Q: The target is an HTH tetR-type domain-containing protein from Flammeovirga, possibly just one domain of it, and the binder is a 66-residue minibinder.

Target: MRPQKINDEELIKSIFQSIRSKGFDGVSIRDLEKCSGLKKASLYHRFPNGKIEMTQKVMAFVADWVSQNILSFLKDQNLDIETRLDKALENISLFYNNGEYTCLFKALSLENSYSIFDKELEKGMTNWIGAWEQFGIDKGLDPILAKENAVKVMIQIQGALTVSKVMKKNEVFTQTLKNIAQLYQL

Starting binder: MTKEEKKQAVIEEKLEEMRVVGKSIQAIAEKAAAGEGDPIQSKERLRQAVSDYGDSYKELIAALNS

How does the starting design sit?

A: Every structure and binding outcome here is computed rather than measured. The binder's first helix lays E17, V20, V21 and S24 along the target's K40, A41, Y44, H45 and P48. Its second helix runs from I40 and Q41, at the target's I116, to D52 and S56, back at the target's K40.

Q: The first round swaps Q to R at position 41. True or false: predicted binding weakens.

A: False; it is roughly equal. Arginine keeps the hydrogen bond to the backbone of the target's I116, but gives up packing there and a hydrogen bond to the target's Q56. A new salt bridge with the target's E120 may compensate.

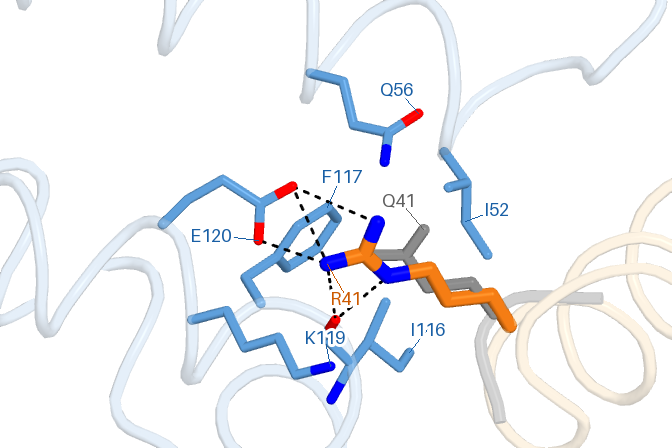
Q to R at binder position 41 near the target's Q56, I116 and E120, with the old side chain gray, the new one orange and target residues blue. Throughout, dashed lines are the polar contacts of just the one model drawn; a bond that most other predictions lack is treated as absent in the text.

Q: Does S to F at position 24 leave predicted binding better or worse?

A: Worse. Serine hydrogen-bonds to the backbone of the target's P48. Phenylalanine still packs against the target's Y44 and P48 and reaches N49, but cannot make that bond. Its bulk may also shift the binder, since the binder's Q41 loses its hydrogen bonds.

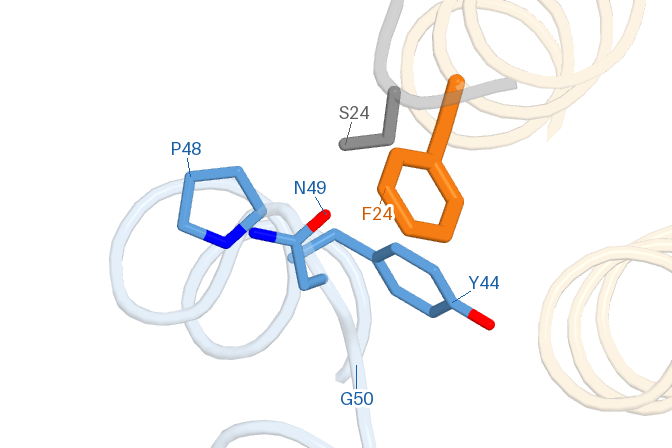
S to F at binder position 24, with the target's Y44, P48 and N49.

Q: Is V to S at position 21 expected to keep, gain or lose binding?

A: Likely to lose a great deal. Valine rests against the target's K40 and Y44, and a small polar serine probably covers that surface poorly. The variant cannot be placed reliably on the target, so its contacts are unknown.

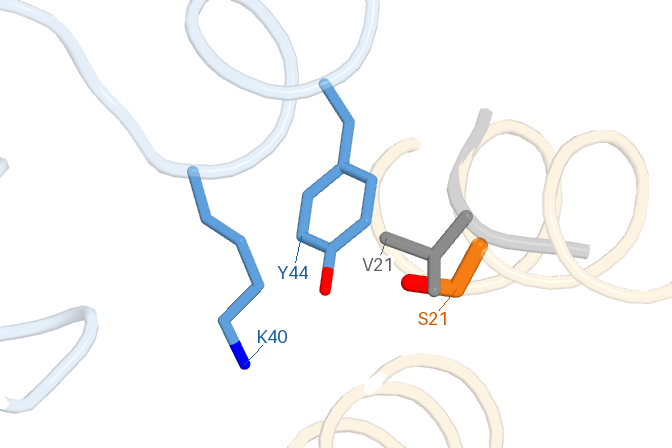
V to S at binder position 21, laid onto the earlier design's pose beside the target's K40 and Y44.

Q: True or false: V to T at position 20 is predicted to bind less tightly.

A: True. Both residues touch the target's A41, Y44 and H45, so the contacts do not explain the loss. Threonine has a hydroxyl in place of a methyl, and burying it without a partner may be costly.

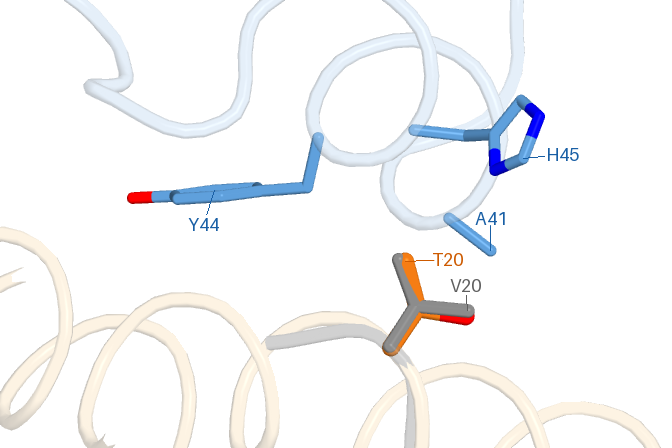
V to T at binder position 20, with the target's A41, Y44 and H45.

Q: Tell me whether A to Q at position 49 makes modelled binding better or worse.

A: Far worse. Alanine only grazes the target's Y44, while glutamine packs against it and hydrogen-bonds to the backbone of the target's P48 and N49. Yet the binder's V20, V21 and S24 each lose packing, suggesting that the larger side chain pushes the first helix out of place.

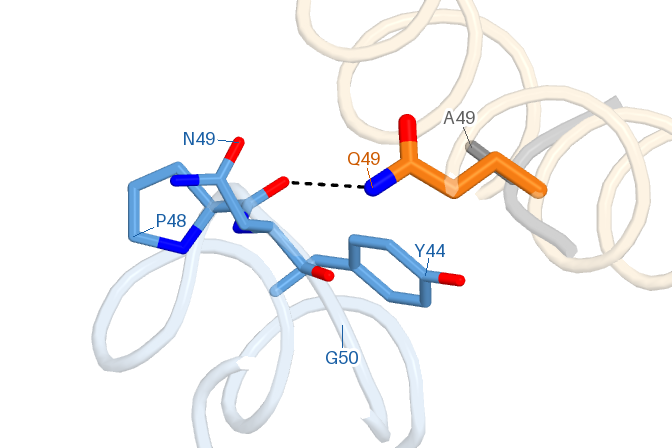
A to Q at binder position 49, with the target's Y44, P48 and N49.

Q: Should D to L at position 55 keep, gain or lose binding?

A: It is predicted to lose binding. Aspartate hardly reaches the target's K40, and leucine merely brushes that residue and the target's I29. The binder's E59 even gains a salt bridge with the target's R30. The contacts leave the loss unexplained, though removing negative charge near a lysine could matter.

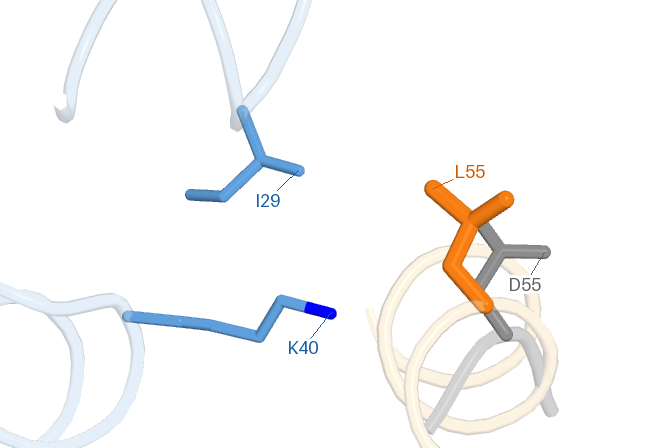
D to L at binder position 55, with the target's I29 and K40.

Q: True or false: E to D at position 17 weakens predicted binding.

A: False; it strengthens it, making this the best design so far. Glutamate forms a salt bridge with the target's K40 but sits near the like-charged E33. The shorter aspartate still packs against that lysine and trades the bridge for a hydrogen bond to the backbone of the target's A41, which may suit it better. The binder's E13 also pairs with the target's K39, although it now lies near E33 itself.

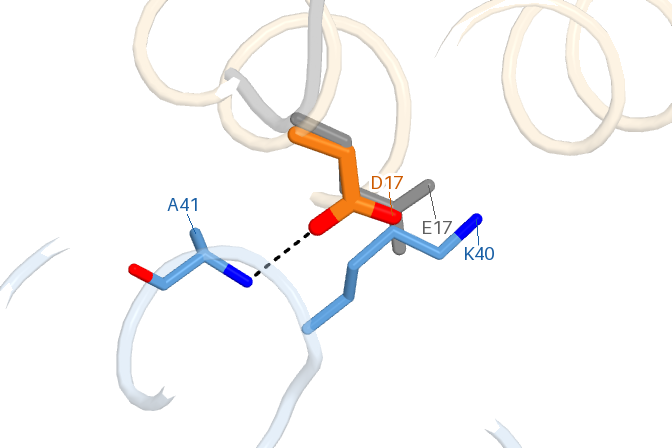
E to D at binder position 17, with the target's K40 and A41.

Q: With D17 carried forward, is Q to L at position 48 predicted to be better or worse?

A: Better, and the swap stays. Both side chains pack against the target's K51, so no new partner accounts for the gain. Leucine may be a better match for the hydrocarbon stem of that lysine.

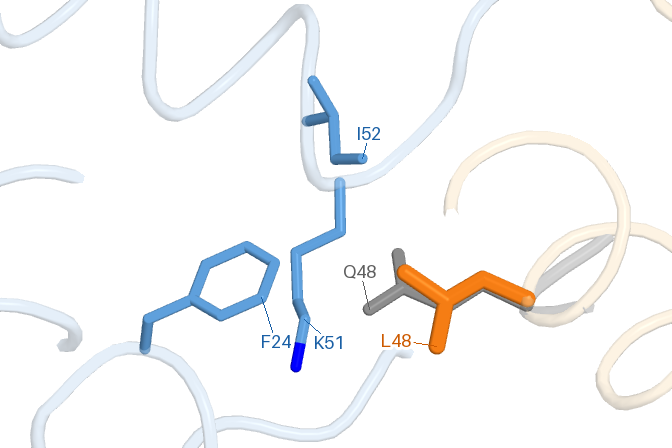
Q to L at binder position 48, with the target's F24, K51 and I52.

Q: The best design so far has D17 and L48. What is expected of D to E at position 17?

A: A loss of binding. The salt bridge with the target's K40 returns, but so does the closeness to its E33, and the hydrogen bond to its A41 backbone goes. The shorter acid is thus favored with either glutamine or leucine at binder position 48.

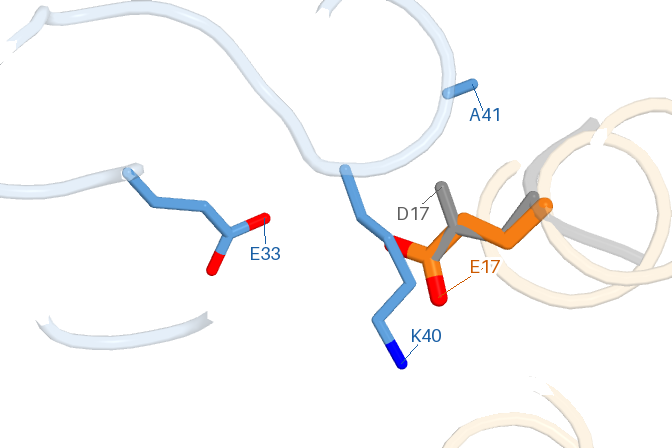
D to E at binder position 17, with the target's E33, K40 and A41.

Q: True or false: V to G at position 20 lowers predicted binding.

A: True. Glycine loses the packing against the target's A41 and H45 and scarcely meets Y44. It also tends to destabilize helices. Taken with the threonine result, this suggests the position needs both bulk and nonpolar character.

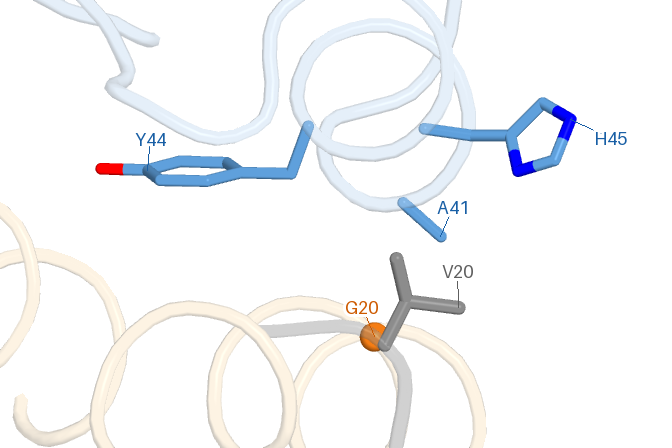
V to G at binder position 20, with the target's A41, Y44 and H45.

Q: Does Q to K at position 41 make predicted binding better or worse?

A: Neither; it looks about equal, so glutamine stays. In this design, glutamine hydrogen-bonds to the target's Q56 and E120. Lysine replaces those bonds with a salt bridge to E120, apparently an even trade, and keeps both the packing and the backbone bond at the target's I116.

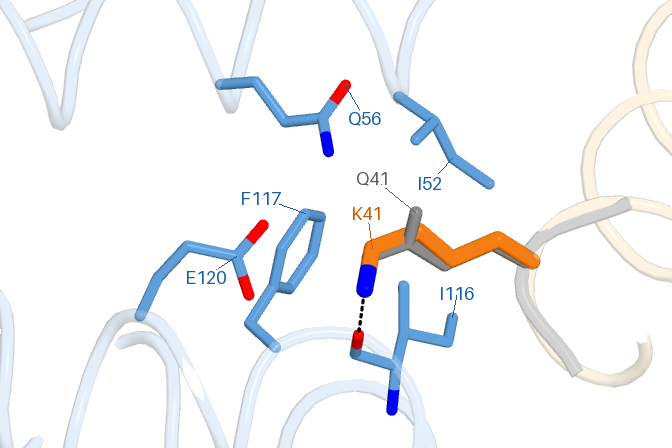
Q to K at binder position 41, with the target's Q56, I116 and E120.

Q: Is D to S at position 52 likely to keep, gain or lose binding?

A: It is predicted to lose heavily. Aspartate packs against the target's I29, K40 and Y44 and hydrogen-bonds to that tyrosine. Serine adds a hydrogen bond to K40, but loses the one to Y44 and the packing on I29 and K40. The missing reach and negative charge may both count.

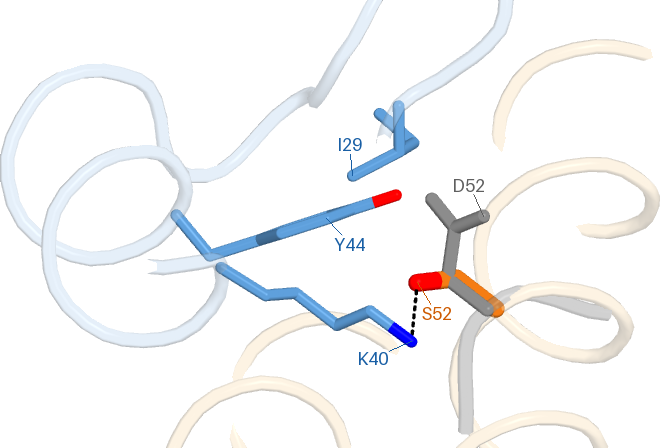
D to S at binder position 52, with the target's I29, K40 and Y44.

Q: True or false: I to V at position 40 is modelled to bind less tightly.

A: False; binding is about the same, and isoleucine stays. Both pack against the target's I116, so isoleucine's extra carbon seems to add little.

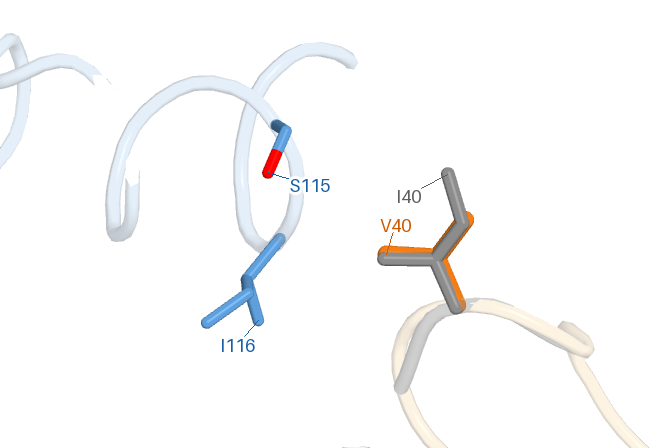
I to V at binder position 40, with the target's S115 and I116.

Q: Tell me whether R to M at position 45 is predicted to help or hurt.

A: It helps, and joins D17 and L48 in the best design so far. Methionine packs against the target's N49 and I52 as arginine does, and the binder's I28 now reaches N49 too. Arginine has no salt bridge here, so an uncharged, flexible chain plausibly sits more easily against the nonpolar I52.

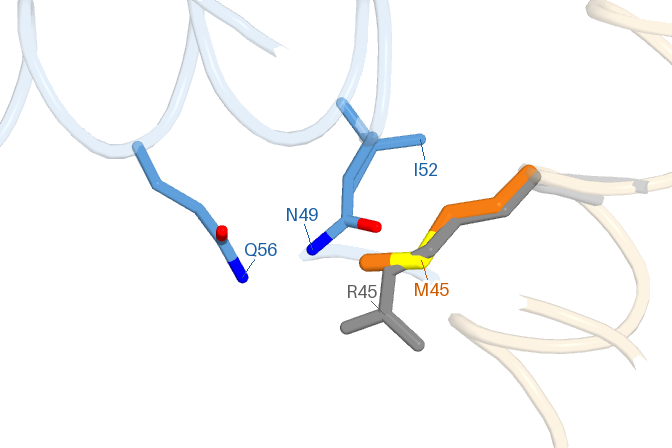
R to M at binder position 45, with the target's N49, I52 and Q56.

Q: With M45 in place, is Q to R at position 41 expected to keep, gain or lose binding?

A: Likely to keep it, so glutamine remains. Arginine again holds the backbone of the target's I116 and forms a salt bridge with its E120, seemingly offsetting the lost packing and hydrogen bonds.

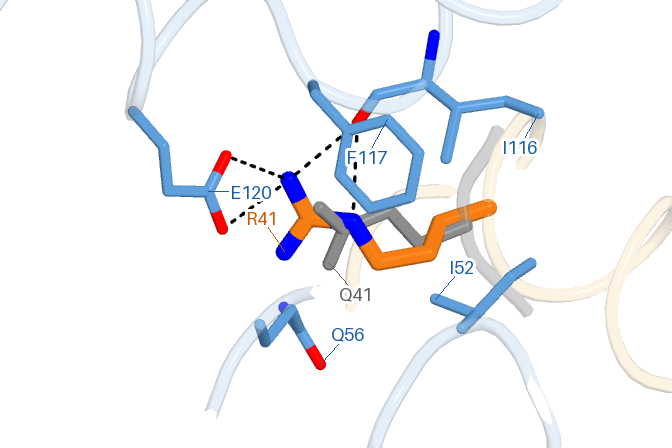
Q to R at binder position 41, with the target's Q56, I116 and E120.

Q: True or false: D to E at position 52 weakens predicted binding.

A: False; it is roughly equal, and aspartate stays. Glutamate keeps the packing against the target's I29, K40 and Y44, and exchanges the hydrogen bond to Y44 for a salt bridge with K40. Since serine fares so poorly, charge and packing appear to matter more than that particular bond.

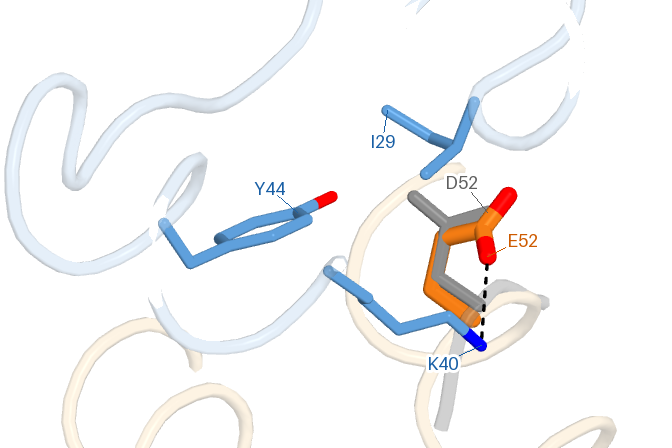
D to E at binder position 52, with the target's I29, K40 and Y44.

Q: Which design is best overall?

A: The one with E to D at position 17, Q to L at position 48 and R to M at position 45. It is predicted to bind far better than the start, with a confidently modelled interface.

Final binder: MTKEEKKQAVIEEKLEDMRVVGKSIQAIAEKAAAGEGDPIQSKEMLRLAVSDYGDSYKELIAALNS

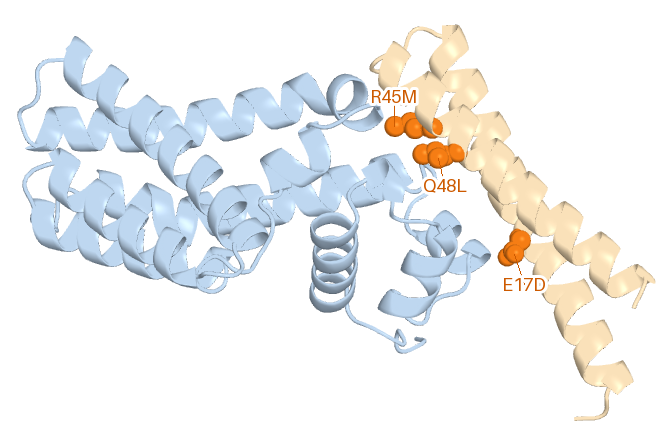
The whole final complex, with the target pale blue, the binder pale orange and the side chains that differ from the start as orange spheres.

Q: What does this target want from a binder?

A: The predictions favor a close fit around the target's K40 and Y44. On the binder, that means nonpolar valines at 20 and 21, small residues at 24 and 49, aspartate at 17 to meet the target's A41 backbone, and either acid at 52. Beside the target's N49, K51 and I52, they favor hydrophobic side chains, with methionine at binder position 45 and leucine at 48.

The end near the target's I116 looks more tolerant. Binder position 40 accepts isoleucine or valine, and 41 accepts glutamine, lysine or arginine, all of which bond to the target's backbone.

The predictions argue against polar or smaller replacements for the binder's two valines, added bulk at 24 or 49, serine at 52 and leucine at 55. An extra salt bridge or hydrogen bond is no guarantee of a predicted gain, especially when nearby packing is lost.